# Editing a nanobody against a Dielma fastidiosa HTH domain-containing protein

Target, the HTH domain-containing protein (possibly a single domain of it): MVKKKVRYSKTESAIISVLGYGKQNAISRMGLVSATHCADRTVRNYIEKLRTENGLVIASLPKSKGYYFASTYEELEEYRNLCLSRERAEKKKRVAAEKEMKKWKTQQLFDFSGGYHE

Starting nanobody, numbered sequentially along the chain: QVQLVESGGGLVQAGGSLRLSCAASGSIGSISGMGWYRQAPGKERELVAAINSLGTPYYADSVKGRFTISRDNAKNTVYLQMNSLKPEDTAVYYCNFAIFYESGGLYDLYSYWGKGTPVTVSS

This is the structural model for those sequences.
Amino acid sequence: MVKKKVRYSKTESAIISVLGYGKQNAISRMGLVSATHCADRTVRNYIEKLRTENGLVIASLPKSKGYYFASTYEELEEYRNLCLSRERAEKKKRVAAEKEMKKWKTQQLFDFSGGYHE
Amino acid sequence: QVQLVESGGGLVQAGGSLRLSCAASGSIGSISGMGWYRQAPGKERELVAAINSLGTPYYADSVKGRFTISRDNAKNTVYLQMNSLKPEDTAVYYCNFAIFYESGGLYDLYSYWGKGTPVTVSS
């Protein structure tokens, strides 16, 4: 008998129950709104929570027009690569800010050469 | 709390058909999804087909066009119609139910597995 318990809200359980397996079975954002009786923004917040807090690999169609459970290795790899790309972009922004912070600690004023400092 | 009973397996010649059934009994909550997995000797268990609460089916590429998953919600039963069987379909087939139970306004998700039903496809 499985003893692992993950506690879900009513809305989360509805989302999990109606999501399709695989890209070809994606449910639209409006389909999720209909199934949950929640506003689009609320549905999107629950999807993000399920992704980050519950570890569910819920992939999106382009422009977030729909959602599905990643159900093949290719779909999982595609989702992982998208997340990795976004992470790398955010890291670059953070590093730029940290470099600027160091300049301020050394009392540098008015140094905007190239926008980046090493 | 829930028992799953598979039936319909057996020995069949290549090109033949079998229909698997899996019925859930006991204290059955809200079924989120049902599926069929298979495991051949020396191989990992793999997903064959699944069906969600809206009846949307999923099939592994290896069985698309040959297998059909369906359900009977009144009987808490999932079926797998297997046509044009090949020797590589030989495996033990397991059903799986994902079931939500409500308690105190929250929902717990449990996964239940059948004991398996052997399918042998001879050439």
């Amino acid at each position: 008998m499985v003893k692992k318990k993950v506690r879900y809200s009513k809305t989360e359980s509805a989302i999990i129950s109606v999501l399709g397996y695989g890209k070809q079975n994606a449910i639209s954002r409006m389909g999720l709104v209909s199934a949950t009786h929640c506003a689009d923004r609320t549905v999107r917040n629950y999807i993000e929570k399920l992704r980050t807090e519950n570890g569910l690999v819920i992939a999106s169609l382009p422009k977030s027009k729909g959602y599905y459970f990643a159900s093949t290795y290719e779909e999982l790899e595609e989702y992982r690569n998208l997340c990795l790309s976004r992470e790398r972009a955010e890291k670059k922004k953070r590093v730029a800010a940290e470099k600027e912070m160091k300049k301020w600690k050394t009392q540098q004023l008015f140094d905007f050469s190239g926008g980046y400092h090493e | 709390q829930v028992q799953l009973v598979e039936s319909g397996g057996g020995l069949v010649q290549a090109g033949g058909s079998l229909r698997l059934s899996c019925a859930a009994s006991g204290s059955i909550g809200s079924i989120s999804g049902m599926g069929w997995y298979r495991q051949a000797p020396g191989k990992e268990r793999e997903l064959v087909a699944a069906i969600n609460s809206l009846g949307t089916p999923y099939y592994a590429d290896s069985v698309k066009g040959r297998f059909t998953i369906s359900r009977d919600n009144a009987k808490n039963t999932v079926y797998l119609q297997m046509n044009s069987l090949k020797p590589e379909d030989t495996a033990v087939y397991y059903c799986n139910f994902a079931i939500f139970y409500e308690s105190g306004g929250l929902y717990d998700l449990y996964s239940y597995w059948g004991k398996g039903t052997p399918v042998t496809v001879s050439s």

All structures and binding effects here are computed, not measured, and the predictions could be mistaken.

## Design 1: G104D + L106Y

G104D + L106Y vs. the starting sequence, our incumbent: predicted to be equivalent. Both edits are in the binder's CDR3 loop. Position 104 has no lasting contact with the target as either Gly or Asp, and Tyr106 rests against the target's Arg7 just as Leu106 does. Arginine's long side chain can accommodate an aliphatic or an aromatic neighbor, which may explain the tolerance. Elsewhere, the binder's Ala50 loses touch with the target's Tyr21. Neither edit is kept.

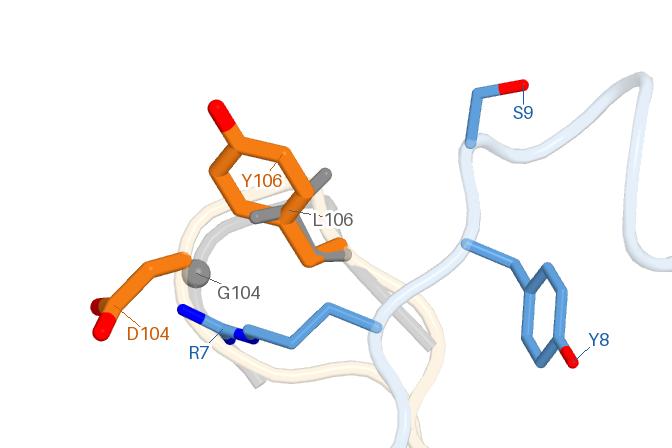
L106Y and G104D with target Arg7, Tyr8 and Ser9, showing old side chains in gray, new ones in orange and target residues in blue. In every panel, a dashed line is a polar contact in that particular model; only those that persist from model to model count as bonds in the text.

## Design 2: F100L + S103D

Once F100L + S103D is made, the binder is expected to grip the target more loosely than the incumbent does. Phe100 in CDR3 spans the target's strand residue Tyr8 and helix residues Ser13 and Ile16, whereas Leu100 reaches only Ser13. Asp103 replaces a backbone hydrogen bond to the target's Arg7 with a salt bridge.

The binder gains backbone bonds to the target's Val6 and Lys3, but its Tyr107 slips off Tyr8 and Ser9, and its Ala50 off Tyr21. Losing the broad ring at 100 is a plausible cause, though the edits are not separated. The incumbent stays.

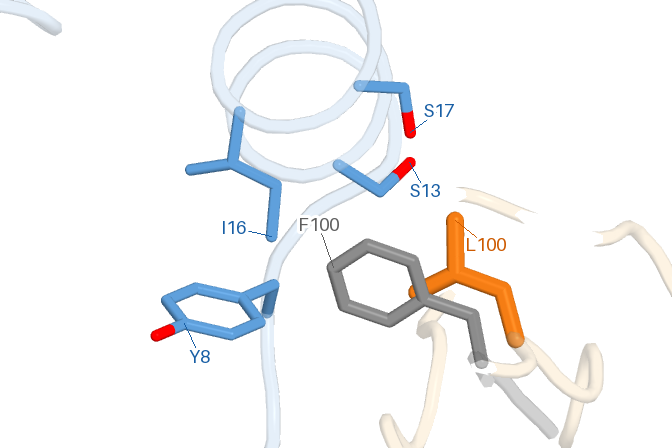
F100L with target Tyr8, Ser13, Ile16 and Ser17.

## Design 3: Y107V + L109G

In simulations of the complex, the Y107V + L109G variant is predicted to bind less favorably than the incumbent. The binder's Tyr107 pairs its backbone with the target's Tyr8 and lies along the target from Tyr8 through Lys10, and against Ser13. Val107 keeps the pairing but otherwise touches only Lys10 and Ser13. Gly109 gains a backbone bond to the target's Val6, with no side chain to replace Leu109 against Tyr8.

Other contacts shuffle: the binder's Glu102 forms a salt bridge with the target's Lys10, while its Ser103 and Tyr110 lose hydrogen bonds. Shrinking both CDR3 side chains probably leaves too little surface covered, and the pair is dropped.

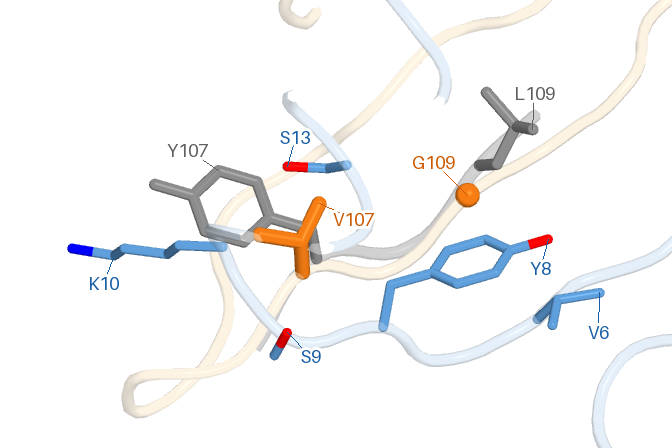
Y107V and L109G with target Val6, Tyr8, Ser9, Lys10 and Ser13.

## Design 4: N52T + S53H

N52T + S53H vs. the incumbent: predicted to be far weaker. In the incumbent's CDR2, Asn52 hydrogen-bonds to the backbone of the target's Val18 and Leu19, and Ser53 bonds to the backbone of Ser17 through both its main chain and its hydroxyl. The variant has no reliable docked arrangement, so its contacts cannot be read. Threonine may be too short to replace the amide, and histidine may crowd this close approach to the target's helix end. Both edits are discarded.

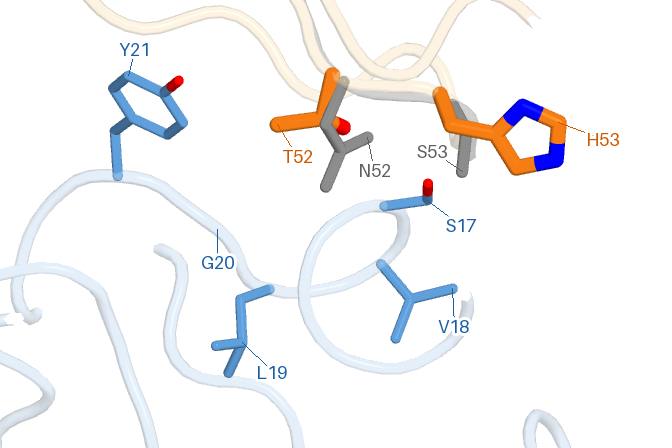
N52T and S53H with target Ser17, Val18, Leu19, Gly20 and Tyr21.

## Design 5: Y107V + L109E

With Y107V + L109E made, the binder is expected to hold the target much more loosely than the incumbent does. Val107 behaves as in design 3. Glu109 bonds to the target's Val6 backbone and, like the leucine it replaces, touches Tyr8.

This design differs from design 3 only at position 109, so glutamate appears to suit it even less than glycine. The contacts alone don't explain that, although holding a charge against an aromatic ring could cost favorable interactions with water. The incumbent stands.

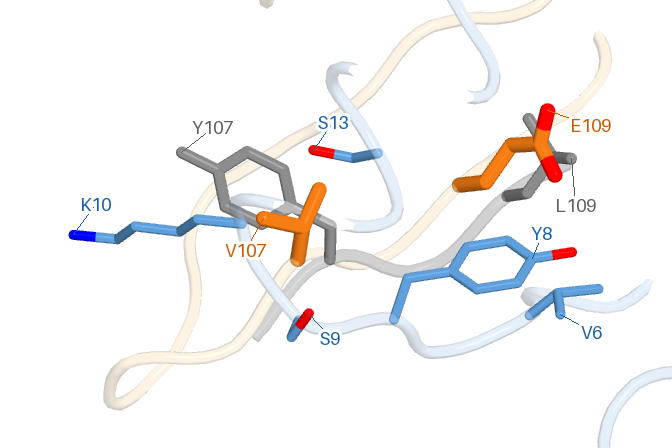
Y107V and L109E with target Val6, Tyr8, Ser9, Lys10 and Ser13.

## Design 6: N52R + L106W

In simulations, the N52R + L106W variant is predicted to bind less favorably than the incumbent. Arg52 keeps the bond to the target's Leu19 backbone, trades Val18 for Ile16 and leans on Tyr21. Trp106 extends its position's reach from the target's Arg7 to Tyr8 and Ser9, and the binder's Leu47 and Thr56 also gain contacts.

However, the binder's Ser53 loses its hydrogen bonds to the target's Ser17, and its Ser32 no longer nestles against that residue. The long arginine may displace the loop, in which case the added surface is a poor trade for well-placed bonds. Neither edit carries forward.

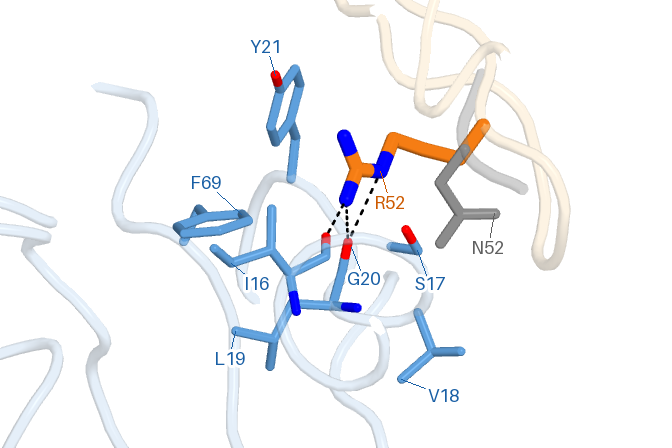
N52R with target Ile16, Ser17, Val18, Leu19, Gly20, Tyr21 and Phe69.

## Design 7: D108Q + Y110S

D108Q + Y110S vs. the incumbent: equivalent, by prediction. Gln108 gives up the salt bridge from Asp108 to the target's Arg7 and simply lies against Lys5 and Arg7. Ser110 only grazes the target's Lys5, where Tyr110 makes close contact and a hydrogen bond. These CDR3 interactions seem dispensable, perhaps because water competes well for such polar partners. With no gain, the incumbent remains.

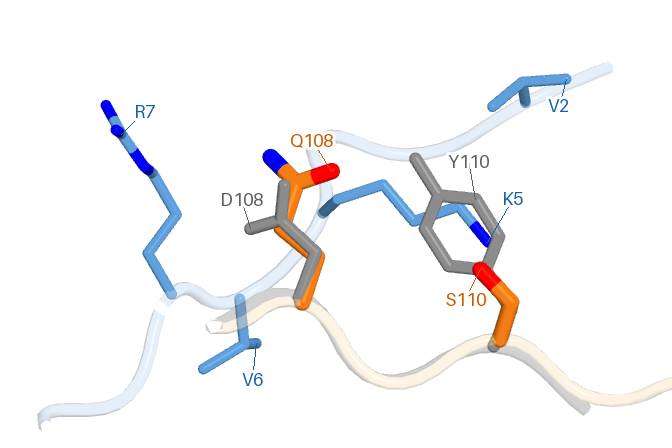
D108Q and Y110S with target Val2, Lys5, Val6 and Arg7.

## Design 8: N52Q + L54P

Once N52Q + L54P is made, the binder's computed grip is far looser than the incumbent's, and no trustworthy complex emerges. Glutamine retains the amide of Asn52 but carries it one carbon farther out, possibly overshooting the target's Val18 and Leu19 backbone. Proline removes the Leu54 side chain that covers the target's Val18, and it also constrains CDR2. Either could be responsible, and both are dropped.

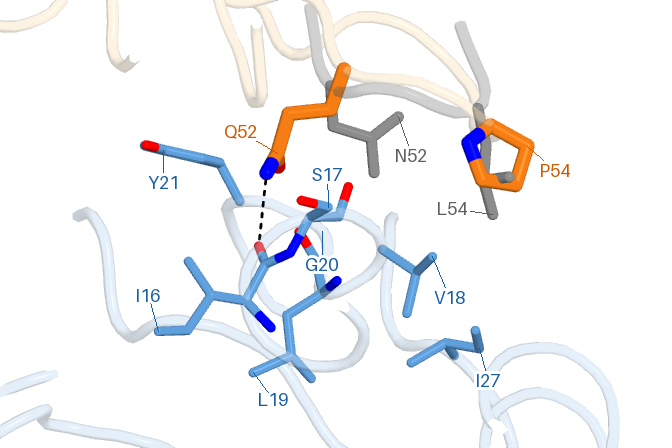
N52Q and L54P with target Ile16 through Tyr21 and Ile27.

## Design 9: N52Q + L106T

In simulations, the N52Q + L106T variant is predicted to bind far less favorably than the incumbent, again without a dependable placement. Threonine offers less surface than Leu106 for the target's Arg7, so it may contribute. Still, the binder's Gln52 is common to this design and the previous one, which suggests that the amide's reach matters. The incumbent is unchanged.

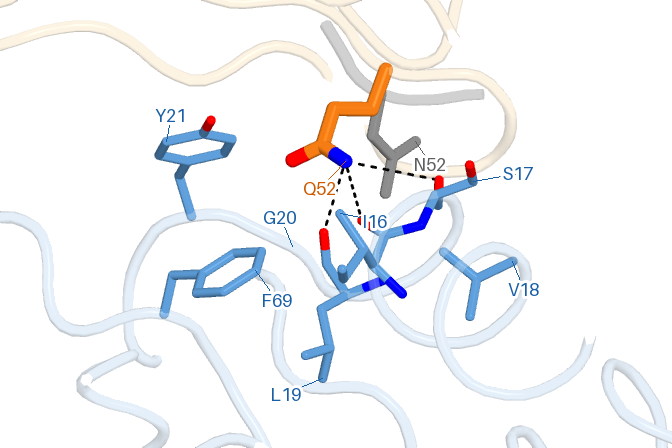
N52Q with target Ile16 through Tyr21 and Phe69.

## Design 10: Y107R + L109V

Y107R + L109V vs. the incumbent: modelled as far weaker, with the binder's position on the target unresolved. Arginine replaces the ring of Tyr107 with a positive charge near the target's Lys10, and valine shortens the side chain that meets the target's Tyr8. Repulsion and poorer coverage are both plausible, but there are no new contacts to check them against. The pair is set aside.

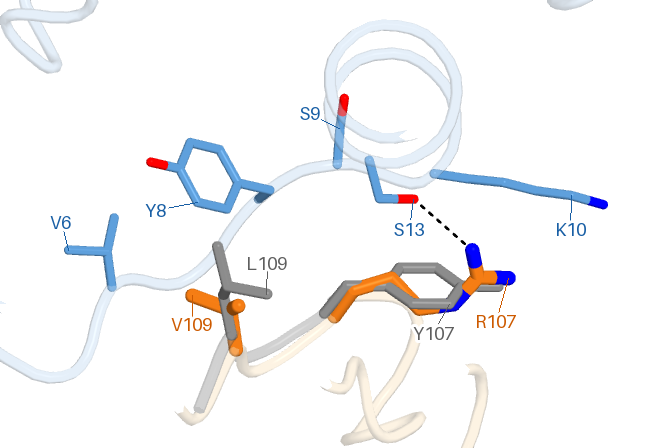
Y107R and L109V with target Val6, Tyr8, Ser9, Lys10 and Ser13.

## Design 11: A50Y + L106Y

Once A50Y + L106Y is made, the binder is expected to grip the target more tightly than the incumbent does. Tyr50 in CDR2 meets the target's Tyr21 with a whole aromatic ring where Ala50 offers only a methyl group. Tyr106 stays against the target's Arg7.

CDR3 also settles differently along the target's N-terminal strand. The binder's Leu109 and Ser111 pair backbones with Val6 and Lys3, and its Tyr110 trades a hydrogen bond to Lys5 for contact with Val2. The binder's Ser103 loses its bond to Arg7, and its Tyr107 loses side-chain contact with Tyr8.

L106Y brings no gain alongside G104D in design 1, which points toward Tyr50 without isolating it. Both edits carry forward in the new incumbent.

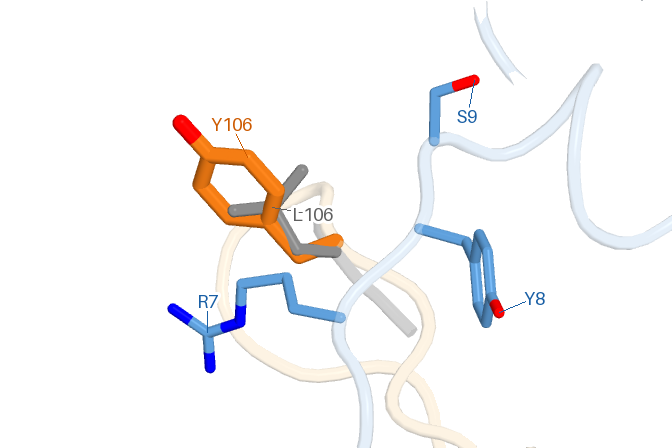
L106Y with target Arg7, Tyr8 and Ser9.

## Design 12: S32F + Y50F

In simulations, the S32F + Y50F variant is predicted to bind less favorably than the incumbent. Ser32 in CDR1 hydrogen-bonds to the target's Ser17, while Phe32 touches Ile16 and Ser17 but cannot make that bond. Phe50 still meets the target's Tyr21. The lost bond is the more visible change, though the missing hydroxyl at 50 could matter too. The incumbent keeps Ser32 and Tyr50.

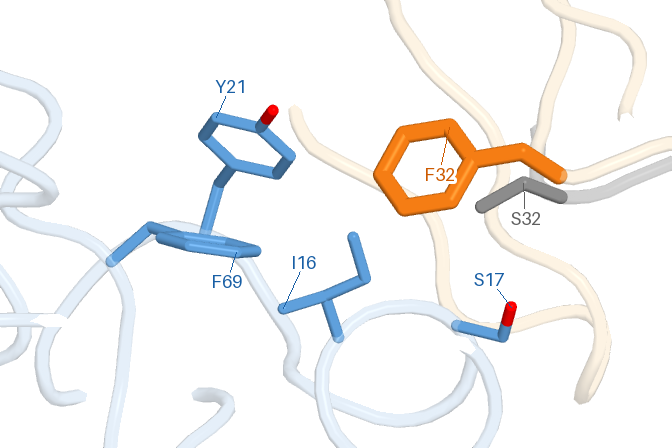
S32F with target Ile16, Ser17, Tyr21 and Phe69.

## Design 13: P57A + A98E

P57A + A98E vs. the incumbent: predicted to be stronger. Ala57 in CDR2 keeps the backbone hydrogen bond that Pro57 makes to the target's Asn25. Position 98 in CDR3 has no persistent target contact before or after. The visible gain is indirect, as the binder's framework residue Leu47 now reaches the target's Tyr21. Removing proline might let CDR2 settle better, but the contacts don't reveal which edit helps. Both join the incumbent.

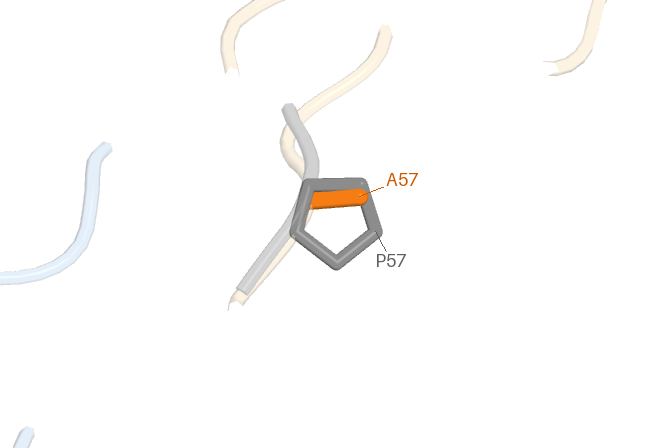
P57A, with no target residue close enough to be drawn.

## Design 14: N52D + Y110F

With N52D + Y110F made, the binder is expected to hold on far more loosely than the incumbent does, and it finds no convincing docking position. Aspartate has nearly the shape of Asn52, but it is charged and its side chain cannot donate a hydrogen bond to the target's backbone carbonyls. Phe110 merely removes the hydroxyl from a ring that touches the target's Val2. That makes position 52 the likelier cause, and neither edit is kept.

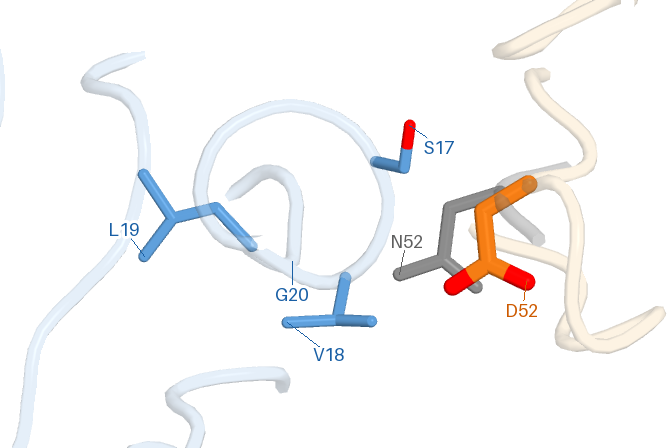
N52D with target Ser17, Val18, Leu19 and Gly20.

## Design 15: S32F + F100Y

In simulations, the S32F + F100Y variant is predicted to bind far less favorably than the incumbent and has no well-defined bound arrangement. Phe32 again removes the hydroxyl that bonds to the target's Ser17, while Tyr100 adds one to the ring lying against the target's Tyr8, Ser13 and Ile16. The enlarged side chains may compete for room along the helix, though that is only an inference. The incumbent stays.

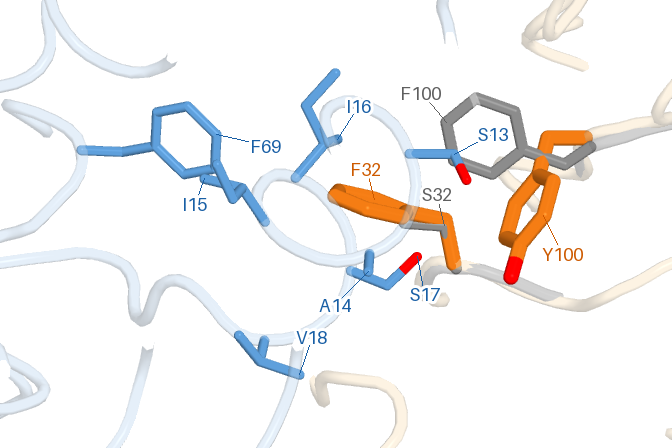
S32F and F100Y laid onto the earlier design's pose, with target Ser13 through Val18 and Phe69.

## The resulting nanobody

The best design overall is design 13, which carries A50Y + P57A + A98E + L106Y. It is predicted to bind far better than the start, with moderate confidence in the modelled interface.

Its sequence: QVQLVESGGGLVQAGGSLRLSCAASGSIGSISGMGWYRQAPGKERELVAYINSLGTAYYADSVKGRFTISRDNAKNTVYLQMNSLKPEDTAVYYCNFEIFYESGGYYDLYSYWGKGTPVTVSS

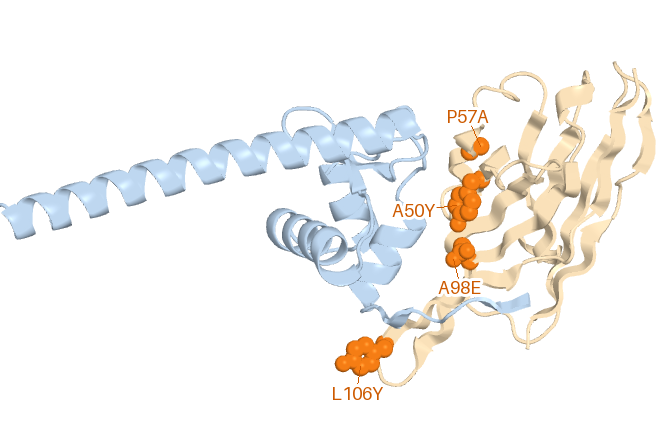
The whole final complex, with the target in pale blue, the binder in pale orange and side chains that differ from the start as orange spheres.

## What this target wants

At the target's Ser17, Val18 and Leu19, the predictions favor small, precisely placed polar side chains: the binder's Ser32, Asn52 and Ser53. Every design that replaces any of them is predicted to fare worse, though always with a second edit present. Around the target's Tyr21, the predictions favor broad contact from the binder's Tyr50, Tyr58 and Leu47, with Ala57 bonding through its backbone to the target's Asn25.

Along the target's N-terminal strand and adjoining helix, they favor backbone pairing from the binder's residues 107, 109, 111 and 113, supported by aromatic Phe100 and Tyr107 and hydrophobic Leu109. Binder positions 104, 108 and 110 look more forgiving, and 106 accepts leucine or tyrosine.

The predictions argue against bulk at binder positions 32 and 53, any of the tested substitutes for Asn52, smaller side chains at 100, 107 and 109, and charge at 107 or 109. A new salt bridge or extra contact surface does not appear to make up for disturbing those positions.